The target is an S24 family peptidase from Paraburkholderia.

Target sequence: MTERYLSFPMPNNDMRPRIKAGEAVIYDTQGGAEPGDDVVIELVDGGFIVRELIARTDDGFRLKSYAPSAVGALPTARVAAVYPVVARARPAFMKEIEANQGVQS

Starting minibinder: SLSEEEFERLRLERARALGRLVFRILRRNPDLSQEETQEIYEAWEEARQAFRAARDKSEEKLKRILREALRKLREILGENPDIEEFEREYLQ

All structures and binding outcomes here were computed, not measured.

## T37F+R48F

In the binder's second helix, Thr37 rested on target Pro9, while Arg48 formed a salt bridge with target Asp45 and lay against Gly47. Swapping both for phenylalanine was predicted to make the binder far less potent. No reliable pose emerged. The lost charge pair or the added bulk could have been responsible.

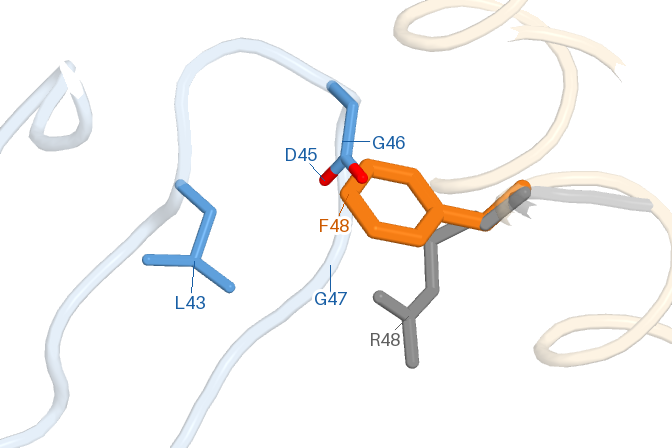
R48F, overlaid on the earlier pose near target Asp45 and Gly47, with the old side chain gray, the new one orange and target residues blue. In every panel, a dashed line is a polar contact in that particular model; the text counts only contacts that most of the models share.

## W44Y+R48I

Binder Trp44, also in helix 2, covered target Gly46, Gly47 and Phe48, and was swapped along with Arg48. The computed change in binding was a decrease, with no trustworthy pose. Isoleucine cannot pair with target Asp45, though the smaller ring at 44 may also have mattered.

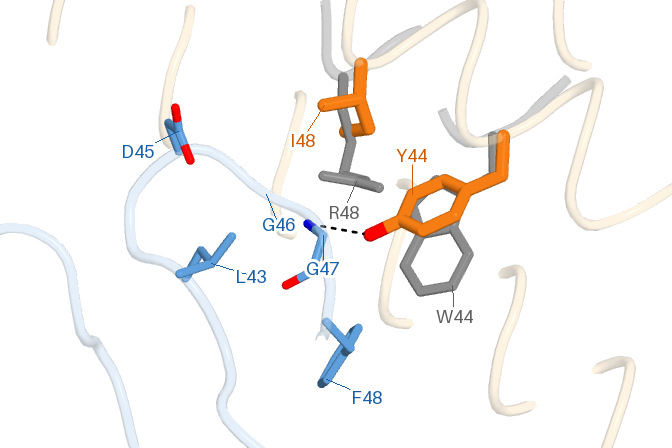
W44Y+R48I beside target Asp45, Gly46, Gly47 and Phe48.

## P30L+Y41F

The binder's loop residue Pro30 touched target Lys95 and Glu98. Its helix 2 residue Tyr41 hydrogen-bonded to the backbone of target Pro9 and packed against Pro9, Pro11 and Phe48. In silico, the swaps lowered affinity sharply, and the binder could not be placed confidently. Phenylalanine lacks the hydrogen-bonding hydroxyl, and leucine may have loosened the loop.

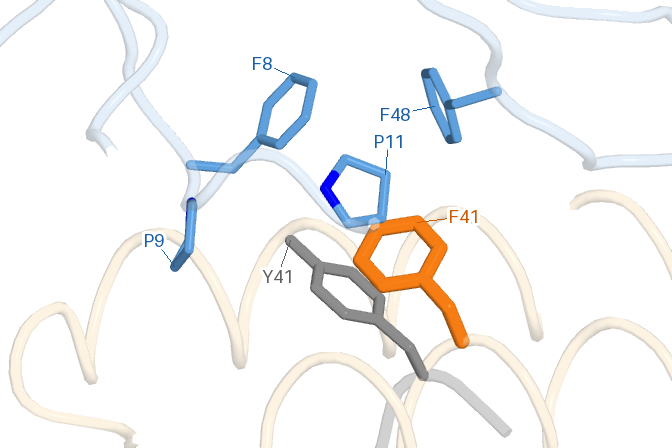
Y41F with target Phe8, Pro9, Pro11 and Phe48.

## L12F

Leu12, in the binder's first helix, leaned on target Asp45. With phenylalanine there, the modelled complex bound less tightly than the starting design. The ring touched target Val44 instead, and this exchange apparently did not pay.

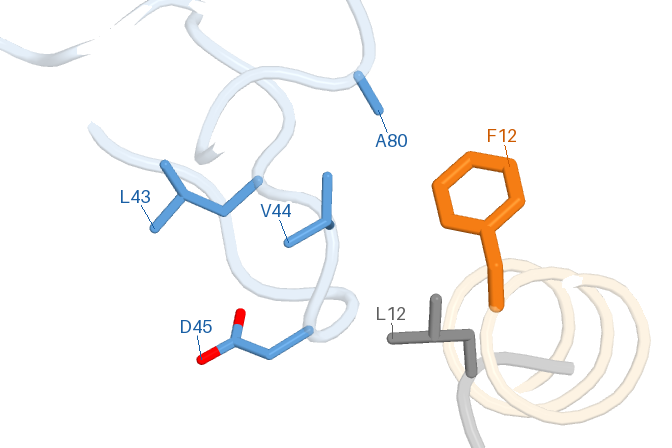
L12F near target Val44 and Asp45.

## L12F+W44K

The same swap at binder Leu12 was combined with replacing Trp44, the ring over target Gly46 to Phe48. This variant was predicted to bind more tightly and became the working design. Phe12 touched both target Val44 and Asp45, and Lys44 hydrogen-bonded to the Gly46 backbone. Binder Arg48 lost its contact with Gly47, and Arg52 its salt bridge to Asp45.

Since L12F alone had hurt, the gain pointed to W44K, at least alongside Phe12. A flexible amine plausibly suited the exposed backbone of this glycine pair better than a bulky indole.

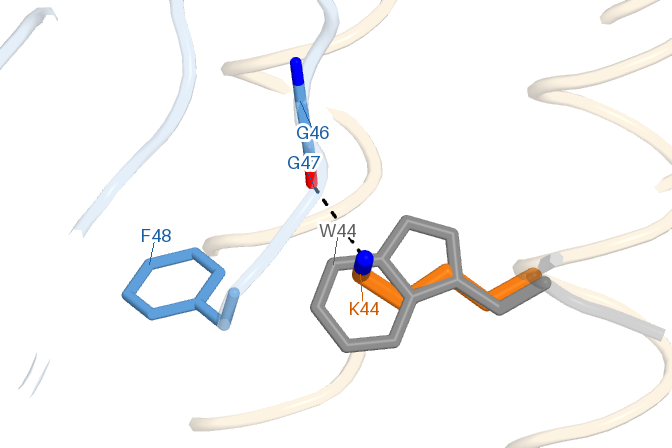
W44K beside target Gly46, Gly47 and Phe48.

## L77I

Leu77, in binder helix 3, had no steady target contact. The swap left predicted potency about level with the working design, and was not kept. Ile77 also stayed off the interface. Binder Tyr41 and Lys44 picked up target Phe48, and Arg48 picked up Gly46, without evident benefit.

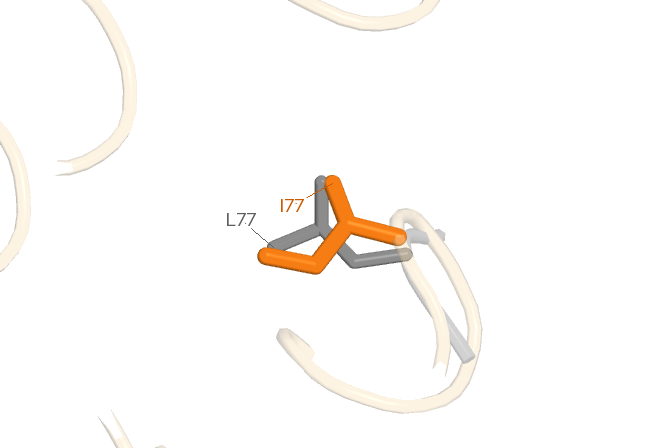
L77I, with no target residue close enough to draw.

## R27K+R48Q

Binder Arg27, in helix 1, paired with target Glu3 and lay on Leu6, while Arg48 held target Asp45. Computed binding fell steeply, and no convincing pose remained. Lysine keeps the charge with less reach, and glutamine drops it, so either salt bridge may have suffered.

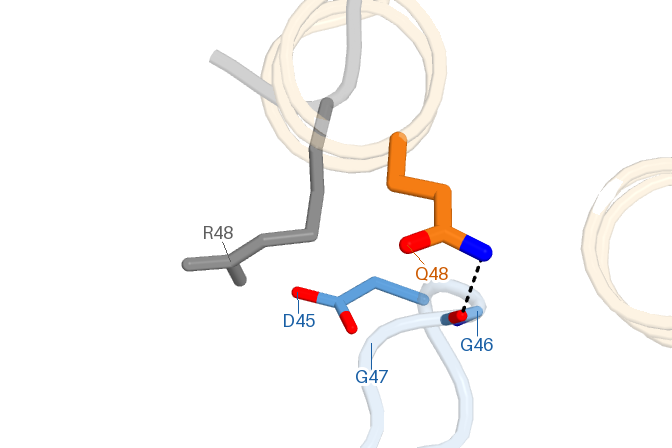
R48Q near target Asp45, Gly46 and Gly47.

## F23I

Phe23, in binder helix 1, packed against target Phe8 and Phe48. In silico, isoleucine raised affinity greatly, and this variant became the working design. Ile23 kept both partners. Binder Pro30 gained target Met94, while Arg48 regained Gly47 and hydrogen-bonded to the Asp45 backbone. A smaller aliphatic side chain probably fitted the aromatic patch better, letting the rest of the binder settle.

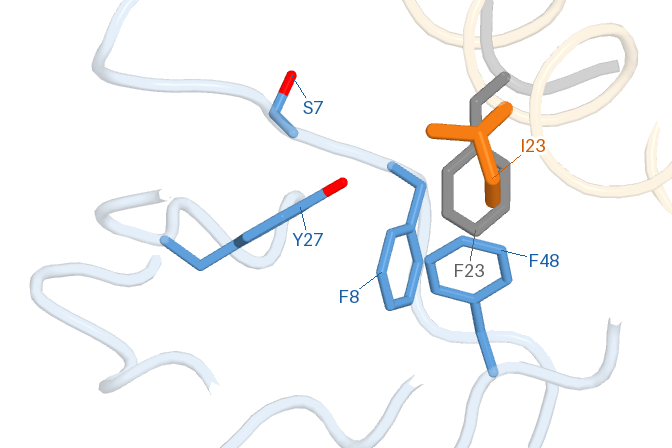
F23I with target Ser7, Phe8, Tyr27 and Phe48.

## I76V

Binder Ile76, in helix 3, made no lasting contact with the target. The modelled valine complex bound about as tightly as the working design, which stayed unchanged. Val76 made none either, so the lost methyl group probably mattered little.

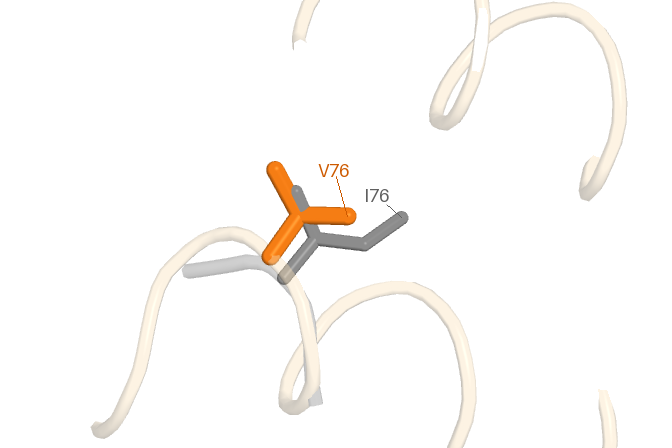
I76V, with no target residue near enough to show.

## I23G+R28H

In binder helix 1, Ile23 sat on target Phe8 and Phe48, whereas Arg28 only grazed Glu98. The variant was predicted to be far looser and had no dependable pose. Glycine seemed the likelier culprit, since it removes the hydrophobic contact and destabilizes helices, but it was not tested alone.

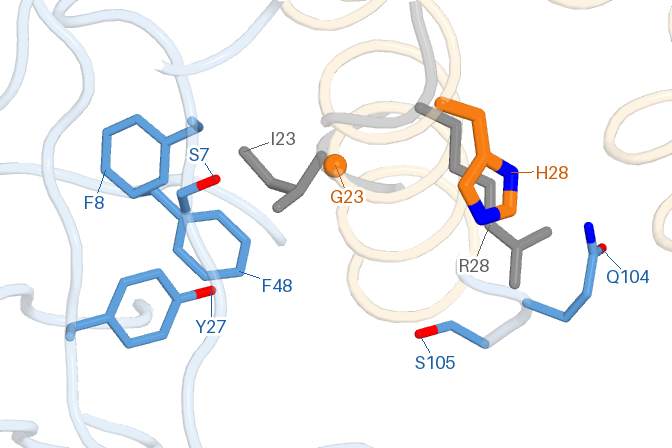
I23G+R28H, overlaid on the earlier pose, with target Phe8, Phe48, Gln104 and Ser105.

## F12R+R28E

Binder Phe12 touched target Val44 and Asp45, and Arg28 brushed Glu98. These swaps left the binder about equally potent in the prediction and were not retained. Arg12 kept only Val44, Glu28 still skimmed Glu98, and binder Arg16 lost its contact with Val44. Both positions seemed tolerant, even of charge reversal at 28, unless opposing effects cancelled.

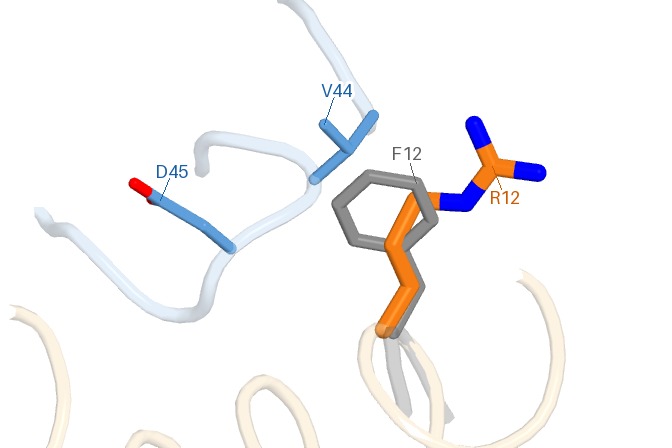
F12R beside target Val44 and Asp45.

## A15Y+R16M

In binder helix 1, Ala15 lay against target Asp45, and Arg16 formed a salt bridge with Glu42 while touching Val44 and Ala80. The computed effect was a large drop in binding, with no credible pose. Tyrosine may have crowded a spot sized for alanine, and methionine cannot replace the charge pair.

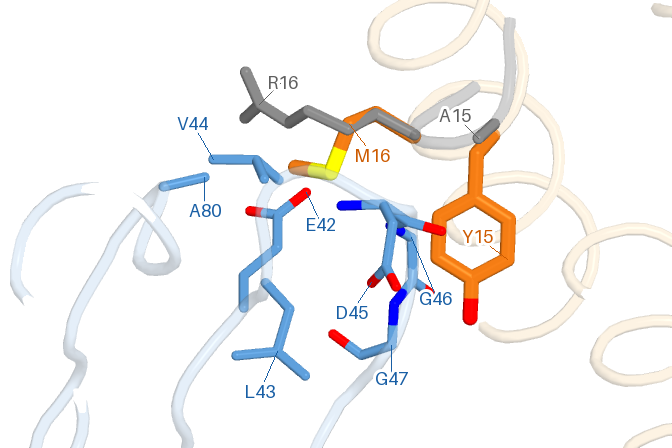
A15Y+R16M, overlaid on the earlier pose, near target Glu42, Val44, Asp45 and Ala80.

## I23W+R27Y

Binder Ile23 contacted target Phe8 and Phe48, and a turn away Arg27 engaged Glu3 and Leu6. In silico, affinity fell heavily and the pose became uncertain. Tryptophan may have overfilled the patch, while tyrosine gave up the salt bridge.

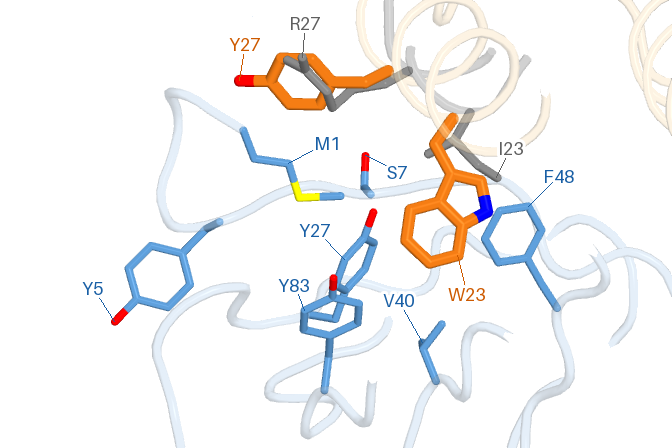
I23W+R27Y among target Tyr5, Ser7, Tyr27, Phe48 and Tyr83.

## Q38N

Gln38, in binder helix 2, hydrogen-bonded to the backbone of target Pro11. The modelled asparagine complex was about as tight as the working design and was not adopted. The shorter Asn38 made no steady contact, suggesting that this hydrogen bond contributed little.

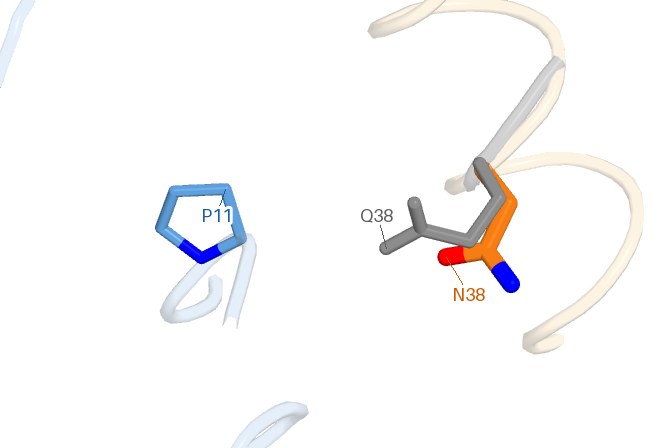
Q38N near target Pro11.

## R16Q+L26M

Binder Arg16 paired with target Glu42, and Leu26, further along helix 1, rested on target Pro9. The variant was predicted to bind much more loosely and could not be positioned reliably. Losing Arg16 had again accompanied a steep fall, which implicated its charge, although Met26 might have shared the blame.

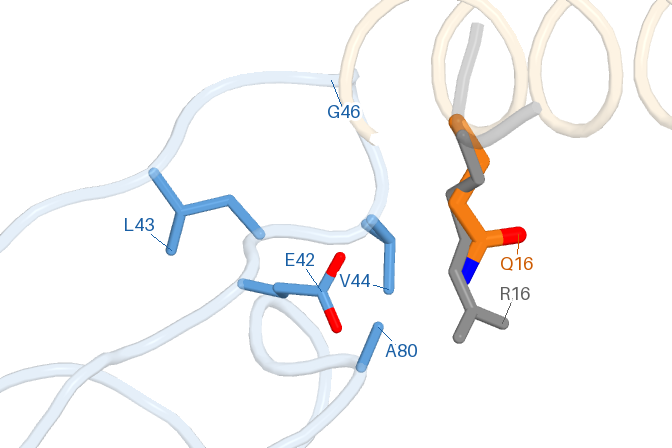
R16Q beside target Glu42, Val44 and Ala80.

## I23F+R48F

Binder Ile23 packed on target Phe8 and Phe48, while Arg48 gripped Asp45 through both side chain and backbone. The swaps made the binder far less potent in the prediction, leaving no firm pose. Restoring Phe23 undid an earlier gain, so the cost of losing Arg48 could not be separated out.

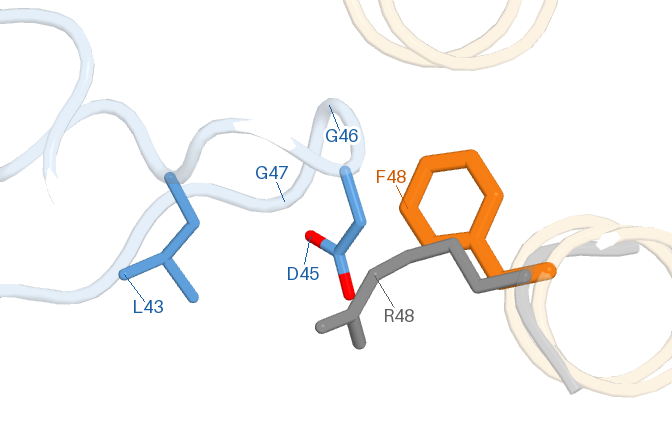
R48F near target Asp45, Gly46 and Gly47.

## Q92N

Gln92, the binder's C-terminal residue, had no stable target contact. Computed binding was essentially unchanged, and the swap was dropped. Asn92 likewise stayed clear of the target. Binder Pro30 lost target Met94, apparently a dispensable contact.

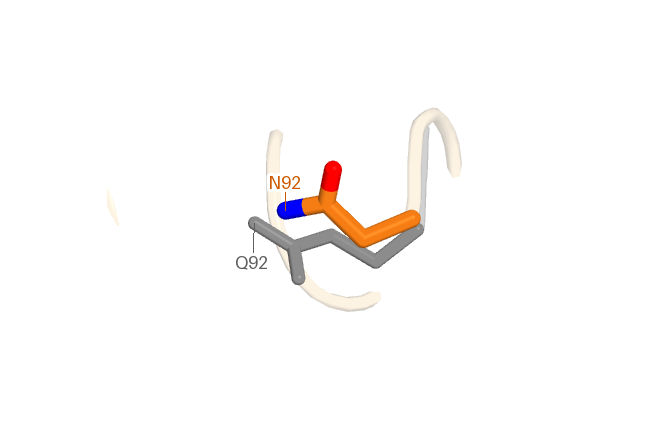
Q92N, with no target residue within drawing range.

## I23M+Q49R

Binder Ile23 lay on target Phe8 and Phe48, while Gln49 in helix 2 had no steady partner. In silico, the pair raised affinity, and this variant became the working design. Met23 kept the same partners and Arg49 found none, so the contacts did not explain the gain. Flexible methionine may have fitted the rings better, or the added charge may have complemented nearby target acids.

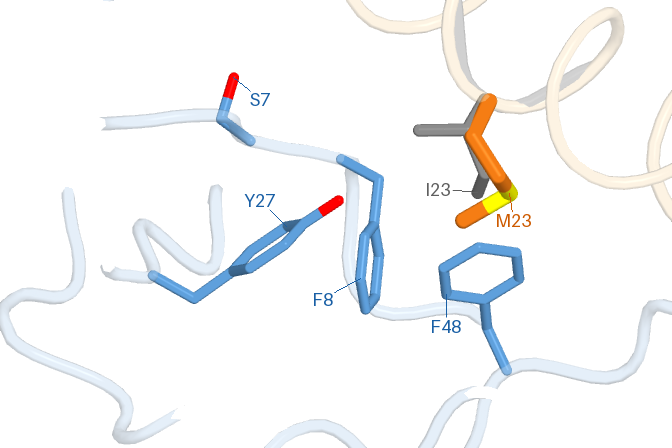
I23M with target Ser7, Phe8, Tyr27 and Phe48.

## R28A+Y41F

Binder Arg28 only skirted target Glu98, while Tyr41 packed on Pro9 and Pro11 and hydrogen-bonded to the Pro9 backbone. The modelled complex bound far less tightly than the working design. Ala28 had no steady contact, and Phe41 kept the packing but lost the hydrogen bond. The backbone hydrogen bonds from binder Gln38 to target Pro11 and Lys44 to Gly46 also disappeared. Position 28 had seemed tolerant before, so the missing hydroxyl was the stronger suspect, though never isolated.

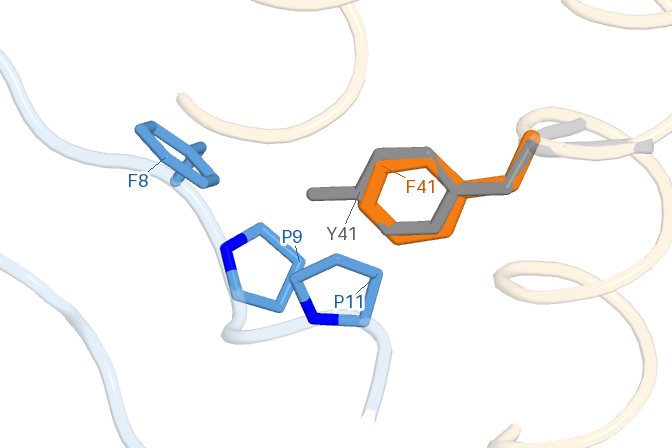
Y41F beside target Phe8, Pro9 and Pro11.

## What the target wants

The best design carried L12F+F23M+W44K+Q49R. It had a confidently modelled interface and was predicted to bind far better than the start.

Final sequence: SLSEEEFERLRFERARALGRLVMRILRRNPDLSQEETQEIYEAKEEARRAFRAARDKSEEKLKRILREALRKLREILGENPDIEEFEREYLQ

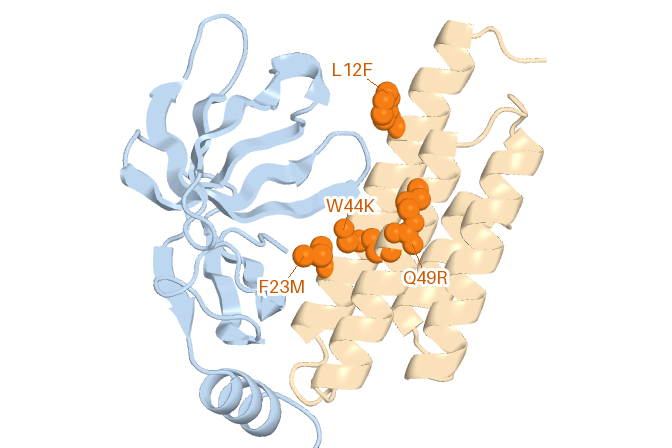
The whole final complex, target pale blue and binder pale orange, with side chains that differ from the start as orange spheres.

The predictions favored a medium-sized aliphatic side chain, methionine or isoleucine, at binder position 23 against target Phe8 and Phe48. Phenylalanine did worse there, and variants with glycine or tryptophan fared badly. They also favored lysine over tryptophan at 44, reaching the target Gly46 backbone, and tyrosine at 41, bonded to the Pro9 backbone.

Around these, they favored arginines facing the target's acids: binder Arg16 at Glu42, Arg27 at Glu3 and Arg48 at Asp45. Every variant replacing one lost ground, though always with a second swap present. Binder Arg20 and Arg52 also paired with Glu42 and Asp45 in the final model, but were never varied.

Binder positions 28, 38, 76, 77 and 92 appeared more forgiving, and position 12 depended on context. The predictions argued against removing the interface arginines or the Tyr41 hydroxyl and, more tentatively, against putting large rings at binder positions 15 and 37.